Mutating a minibinder against a bacterial nucleotidyltransferase domain-containing protein

Target sequence: MTREEAIAEAVKLLSQAATPKSIILFGSHARGEAGEESDVDLLVVETSVSDAIAEMVRLRRLLSALRVPVDILVVSEDSFRYWSDTPGNVLYEAAIEGKVLYEAP

Starting binder, 82 residues: MAKEELERLLKSENGENKLEAAISFLADLYVEGEISEDELEELVIYVFRYMSGDGEIDEDDKYDAKHTVRSLRKLAPILLAQ

In silico complex, binder last:
Amino acid sequence: MTREEAIAEAVKLLSQAATPKSIILFGSHARGEAGEESDVDLLVVETSVSDAIAEMVRLRRLLSALRVPVDILVVSEDSFRYWSDTPGNVLYEAAIEGKVLYEAP
Amino acid sequence: MAKEELERLLKSENGENKLEAAISFLADLYVEGEISEDELEELVIYVFRYMSGDGEIDEDDKYDAKHTVRSLRKLAPILLAQ
Repeated sequence: MTREEAIAEAVKLLSQAATPKSIILFGSHARGEAGEESDVDLLVVETSVSDAIAEMVRLRRLLSALRVPVDILVVSEDSFRYWSDTPGNVLYEAAIEGKVLYEAP
Repeated sequence: MAKEELERLLKSENGENKLEAAISFLADLYVEGEISEDELEELVIYVFRYMSGDGEIDEDDKYDAKHTVRSLRKLAPILLAQ
């Protein structure tokens, strides 16, 4: 299974296991930086989330067997909107450089 | 006190929730500045070793632990601001 195929399967599983508003791929792998040790991130934006850390761990564990080489980040839609306009944080990076792989209707 | 409370969480009867509760507890301590990043990594590894039994952690658990710590590091500034 290629890295791209594994990421696509991860997005499918995440969209089934949660109710994301969007899932965004970003990080050094998306920029084609030197080194095979890519820092690839999947940002799961949910309409609301009561405990983002617990949700992140739950989703991480669902993907265990897939061994997808990504970091999973979970935030609420409000948090994403607030931080995506402020330089110097990971959500700004996602908004500027990210590729939307999933968007709810 | 942090490790002592962590051990209580890990000894609870709810196996699936042990991991999530333990990591959430550690993440809160890290975000609040109670433990360093190095301490966070050590304690997350301890949690996964505990969940795997007597000091053995399988490759899936190692992978999950590594990426969990990386994710928490990236989110910490945002969690702090709340």

The site includes a helical face of the target, where hydrophobic I53, M56 and V57 lie beside R58, R60 and R61. Nearby target loops and strands contribute R67 through L73 and the acidic D39 and D41. The binder meets this surface mainly with helices 2 and 4.

All structures and binding outcomes here are computed predictions, with no experimental measurement behind them. Each round mutates the template, the best design so far. Residues belong to the binder unless marked as the target's.

1. What does E20->R + D60->E do, when E20 in helix 2 touches target V57 and R58, and D60 in helix 4 meets target S64 and R67? Computed binding goes down. R20 touches only target A54, and E60 loses the salt bridge to target R67. Added positive charge may suit this arginine-rich face poorly.

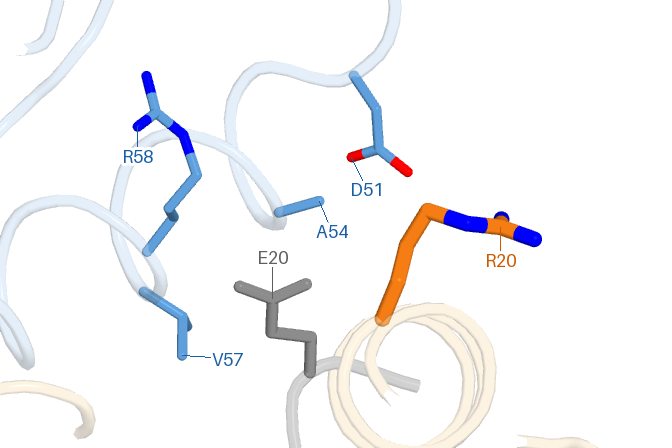
E20->R near target A54, V57 and R58, with the old side chain gray, the new one orange and target residues blue. The close-ups each come from a single predicted structure, whose polar contacts are dashed; the text counts only contacts that most of the models share.

2. How does Y63->H + D64->L fare, given that Y63 lies along target R67, V68 and P69, and D64 pairs with target R60 and R61? It lowers computed binding. H63 keeps only target P69, and L64 touches target R60 without a charge to offer. Neighbouring salt bridges also disappear, which probably adds to the cost.

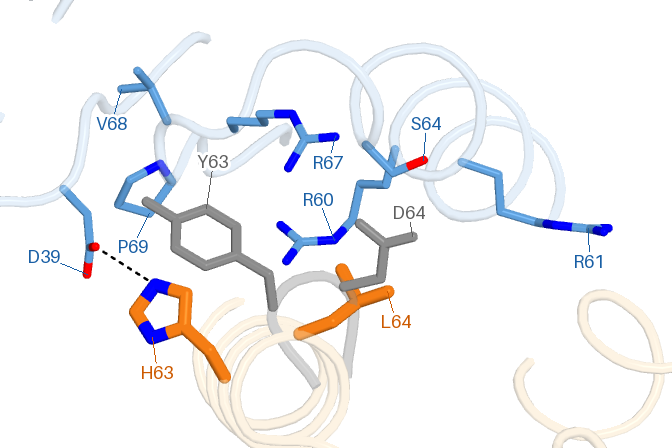
Y63->H + D64->L with target R60, R61, R67 and P69.

3. What follows E59->Q + D61->Q, where E59 grazes target R67 and D61 forms a salt bridge with target R61? Computed binding drops. Neither glutamine holds a contact, and D64 also loses its bridge to target R61, suggesting that negative charge helps here.

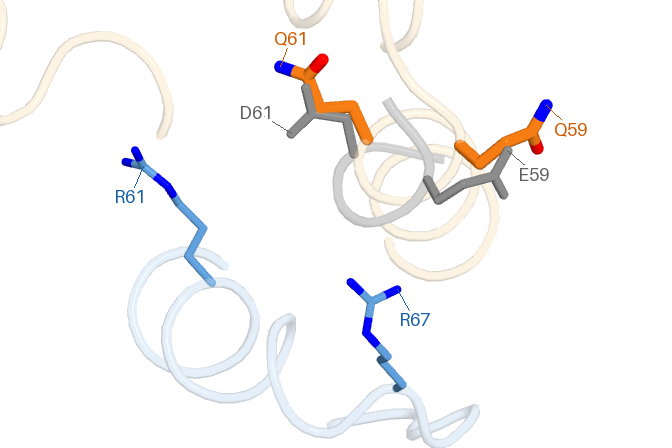
E59->Q + D61->Q with target R61 and R67.

4. What about D61->T + L72->E, changing that partner of target R61 and a helix 4 leucine against target I53 and M56? Computed binding falls sharply. T61 has no lasting contact, and E72 keeps only target I53. A carboxylate on a hydrophobic patch likely compounds the lost salt bridge.

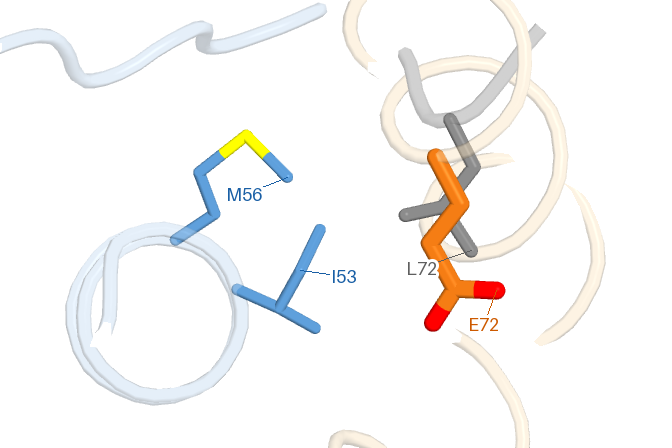
L72->E with target I53 and M56.

5. In helix 4, R70 and K74 both pair with target D39 and D71, and K74 with target D41 too, so what does R70->Y + K74->N do? Computed binding goes down. Y70 rests on target D71 and N74 on target L73, apparently a poor trade for matching the acidic cluster's charge.

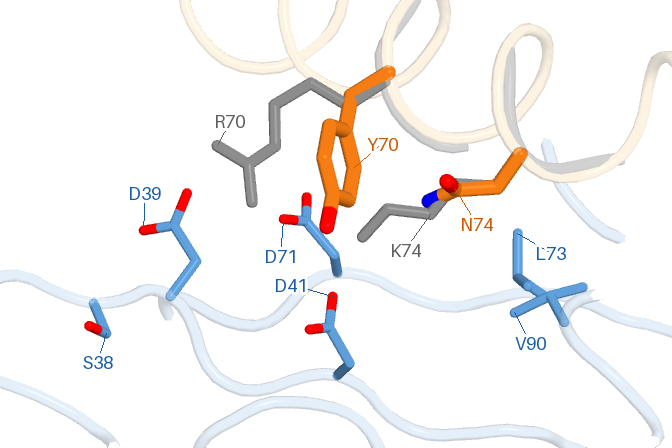
R70->Y + K74->N with target D39, D41, D71 and L73.

6. What comes of I57->A + Y63->F, with I57 in a loop lacking stable target contact and Y63 along target R67, V68 and P69? Computed binding goes up, and this becomes the template. F63 keeps those contacts without the hydroxyl, and A57 makes none. The contacts do not explain the gain.

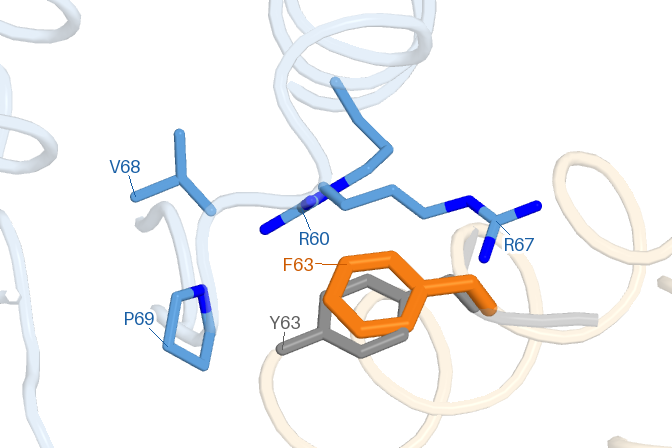
Y63->F with target R67, V68 and P69.

7. How does F48->E + D64->E fare, when F48 in helix 3 covers target V57 and R61, and D64 engages target R60, R61 and S64? Computed binding declines. E48 only brushes target R61, E64 keeps just the bridge to target R60, and H67 loses its hydrogen bond to the target V70 backbone. Losing the ring's packing plausibly contributes.

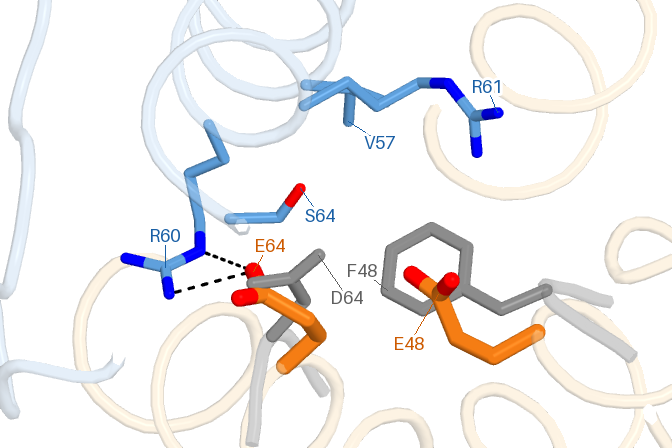
F48->E + D64->E with target V57, R60, R61 and S64.

8. What happens with D64->N + L79->A, which changes the same aspartate and a helix 4 leucine touching target I53? The pair sends computed binding down. N64 still hydrogen-bonds to target S64 but forms no salt bridges, and A79 no longer reaches the target. Either loss could be responsible.

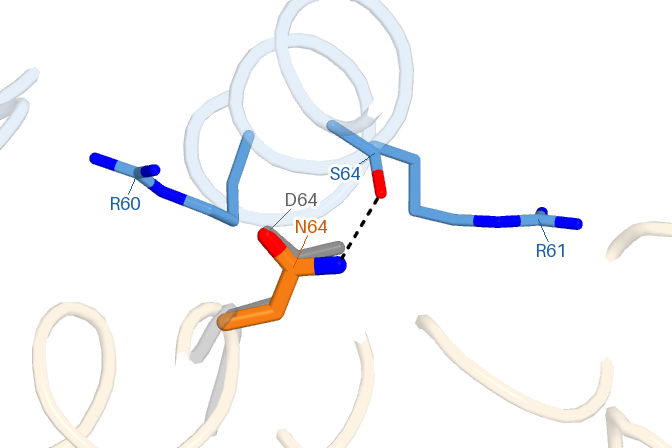
D64->N with target R60, R61 and S64.

9. With F48 against target V57 and R61, and L72 against target I53 and M56, what does F48->Y + L72->I bring? Computed binding rises, and both mutations join the template. Y48 only skims the target and I72 keeps target I53, while S24 gains target I53 and T68 gains target M56. The benefit may come from the helices settling differently.

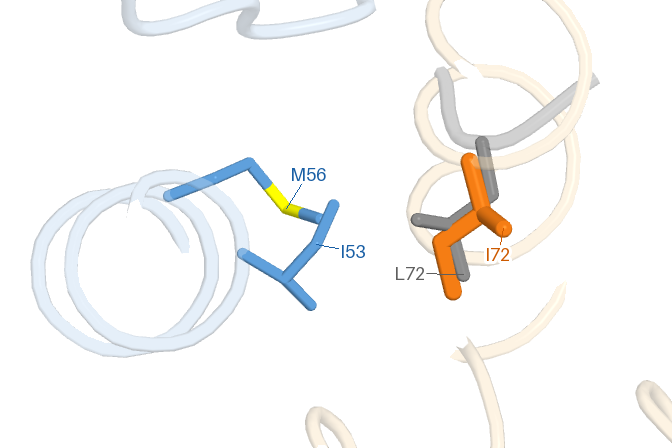
L72->I with target I53 and M56.

10. What about I23->V + D64->E, where I23 in helix 2 touches target V57, and D64 now meets target R60 and S64? Computed binding stays about level, and the template stands. V23 retains target V57 and E64 the salt bridge to target R60, which may be enough.

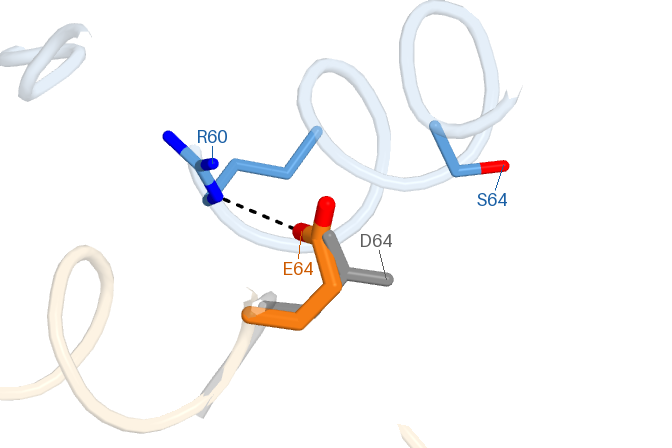
D64->E with target R60 and S64.

11. D60 pairs with target R67, while S71 in helix 4 touches target M56 and hydrogen-bonds to the target I72 backbone, so what follows D60->Y + S71->L? Computed binding goes far down. Y60 finds no steady partner, and L71 touches target M56, D71 and L73 but loses the hydrogen bond. Extra packing seemingly cannot replace the polar links.

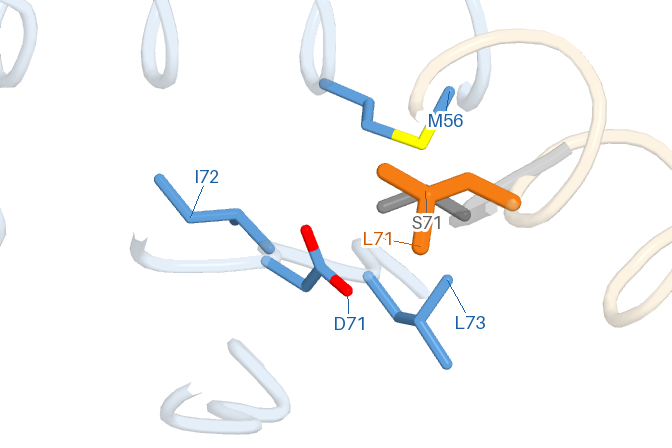
S71->L with target M56, D71, I72 and L73.

12. How does Y48->W + S71->Y fare, replacing a tyrosine that skims target V57, R60 and R61, and the serine bonded to target I72? Computed binding drops steeply. W48 sits more firmly on those residues, and Y71 meets target I72 and L73. However, positions 67 and 71 both lose their hydrogen bonds to the target backbone, perhaps because Y71 crowds the strand.

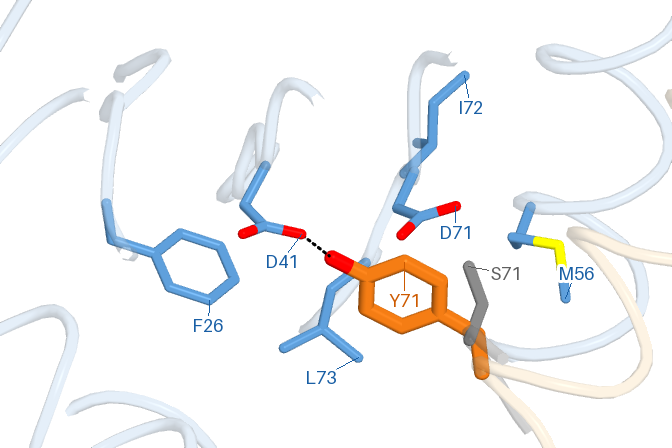
S71->Y with target M56, D71, I72 and L73.

13. What does E59->D + S71->Q do, with E59 grazing target R67 and S71 against target M56 and I72? Again computed binding falls a long way. D59 has no stable contact. Q71 keeps the backbone hydrogen bond and touches more of the strand, but D64 loses contacts with target R60 and S64. Small size probably matters at 71, although it is never mutated alone.

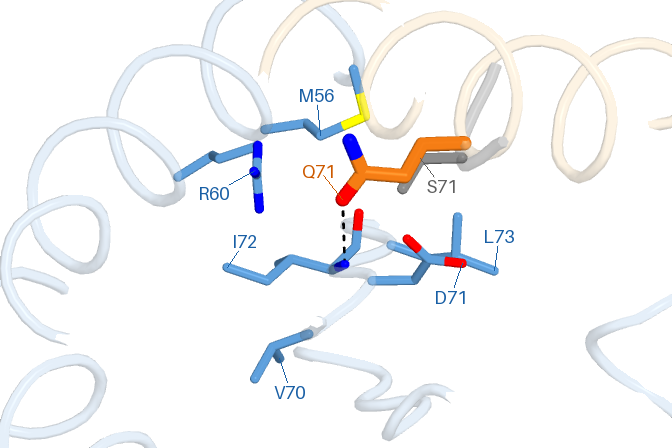
S71->Q with target M56, D71, I72 and L73.

14. What comes of E20->K + F63->L, when E20 lies on target A54, V57 and R58, and F63 on target R67, V68 and P69? Computed binding goes down. K20 loses target R58, and L63 leaves the loop, merely brushing target R60. Charge repulsion and the missing ring are both plausible causes.

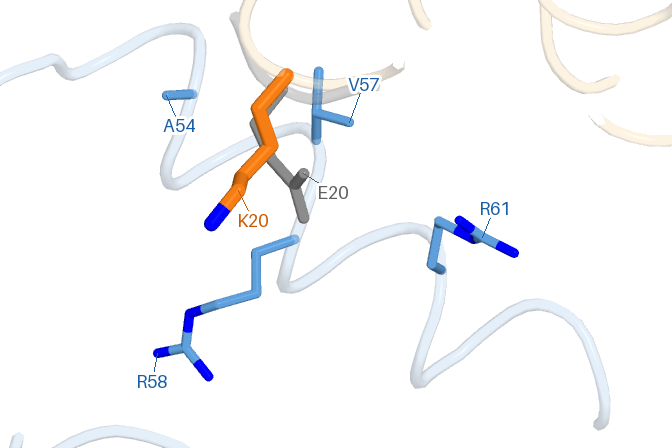
E20->K with target A54, V57 and R58.

15. What about L19->R + E20->V, changing a helix 2 leucine on target V57 and R61 along with that same glutamate? The fall in computed binding is large. R19 holds no contact, and V20 keeps target A54 and V57 but not R58. Both mutations make the helix more positive, likely a poor match for the target's arginines.

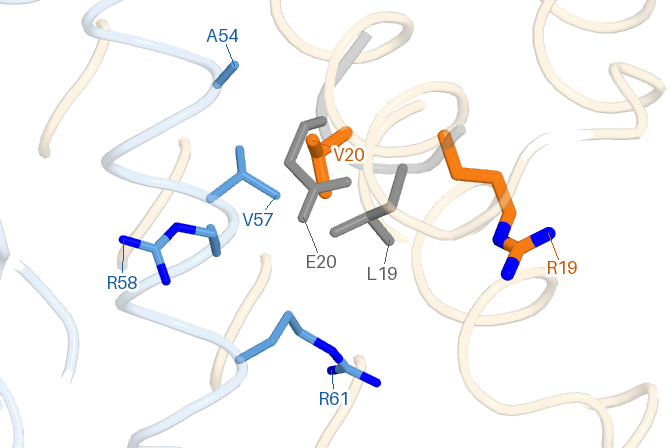
L19->R + E20->V with target A54, V57, R58 and R61.

16. With D60 bridging to target R67 and D64 to target R60, what does D60->E + D64->T bring? Computed binding is essentially unchanged, so the template stays. E60 grazes target S64 and R67, and T64 rests on target R60. These salt bridges appear dispensable in this template.

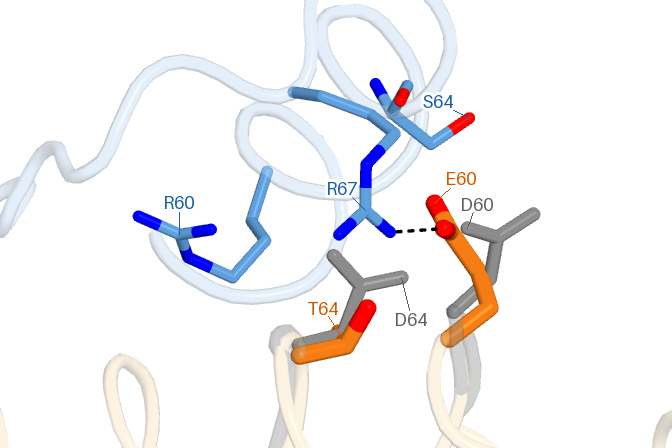
D60->E + D64->T with target R60, S64 and R67.

17. What follows Y48->F + T68->I, where Y48 skims target V57, R60 and R61, and T68 in helix 4 touches target M56? Computed binding goes up, and the template takes both. I68 spans target M56, V57 and R60, the restored F48 meets target R61, and D61 and D64 pair with that arginine. Since the earlier gain came with the opposite change at 48, better hydrophobic filling at 68 is the likelier cause, though it is not isolated.

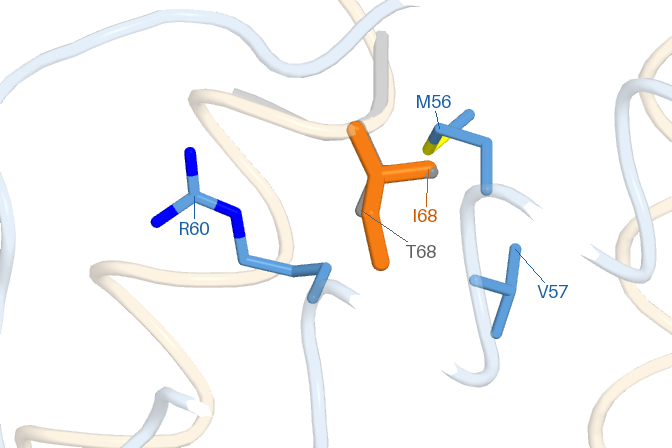
T68->I with target M56, V57 and R60.

18. How does I23->N + F63->D fare, given that I23 touches target V57, and F63 target R67 and V68? Computed binding plunges. N23 still meets target V57, while D63 keeps only target R67. Polar groups probably pay a price for shedding water where hydrophobic ones sat.

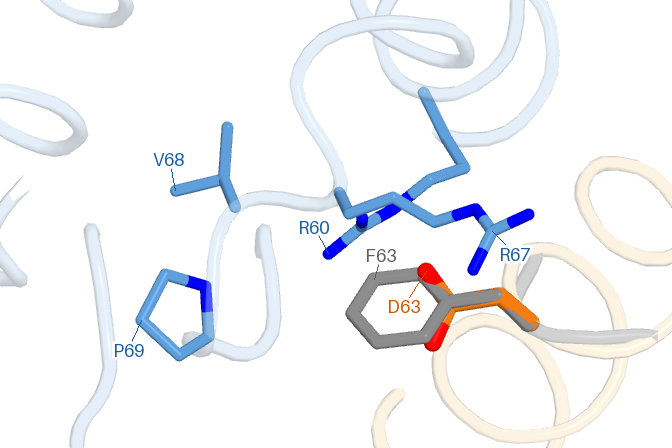
F63->D with target R67, V68 and P69.

19. S24 in helix 2 hydrogen-bonds to target D51 and touches target I53, and I68 covers target M56, V57 and R60, so what does S24->I + I68->W do? Computed binding goes down. I24 touches target I53 and A54 without the hydrogen bond. W68 bonds to the target M56 backbone and reaches target R61, but D64 loses packing on target R61 and S64, possibly displaced by the bulky ring.

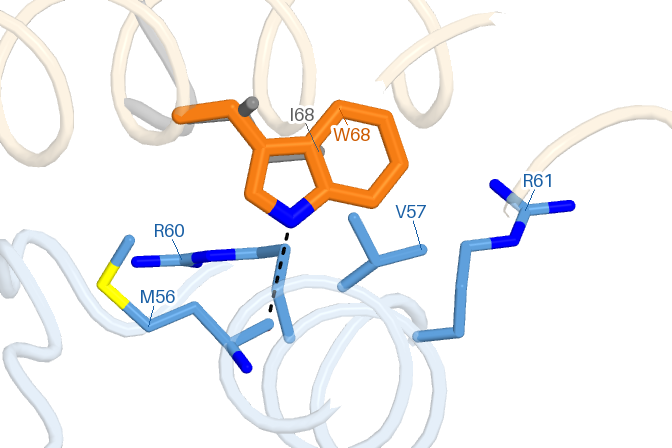
I68->W with target M56, V57, R60 and R61.

The best design comes from round 17 and carries I57->A + Y63->F + T68->I + L72->I, with computed binding far above the start.

Its sequence: MAKEELERLLKSENGENKLEAAISFLADLYVEGEISEDELEELVIYVFRYMSGDGEADEDDKFDAKHIVRSIRKLAPILLAQ

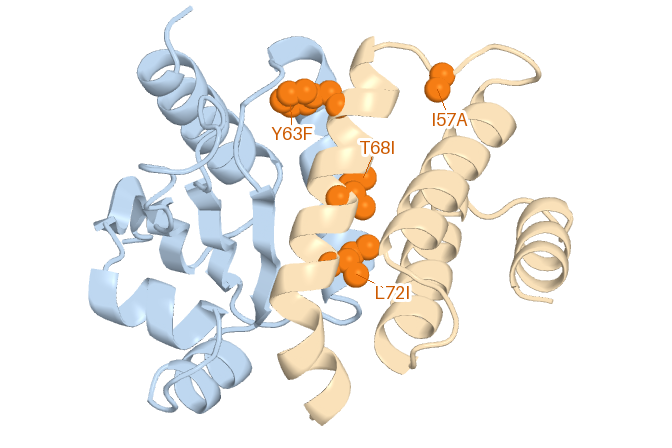
The final complex, with the target pale blue, the binder pale orange and side chains that differ from the start as orange spheres.

The predictions favor a hydrophobic centre with complementary charges around it. Binder I23, I68 and I72 cover target I53, M56 and V57 with medium-sized aliphatic side chains, while L19 and F48 lie against target R61. Phenylalanine at 63 suits the target loop around R67. Serine at 71 and histidine at 67 hydrogen-bond to the target backbone. R70 and K74 supply positive charge for target D39, D41 and D71, and acidic E20, D61 and D64 face the target's arginines, although 64 can tolerate glutamate or threonine.

Because mutations come in pairs, individual blame is an inference. Even so, the predictions argue against larger residues at 71, tryptophan at 68, positive charge at 19 or 20, neutralizing 70 and 74 together, and acids in place of the hydrophobic residues at 48, 63 or 72.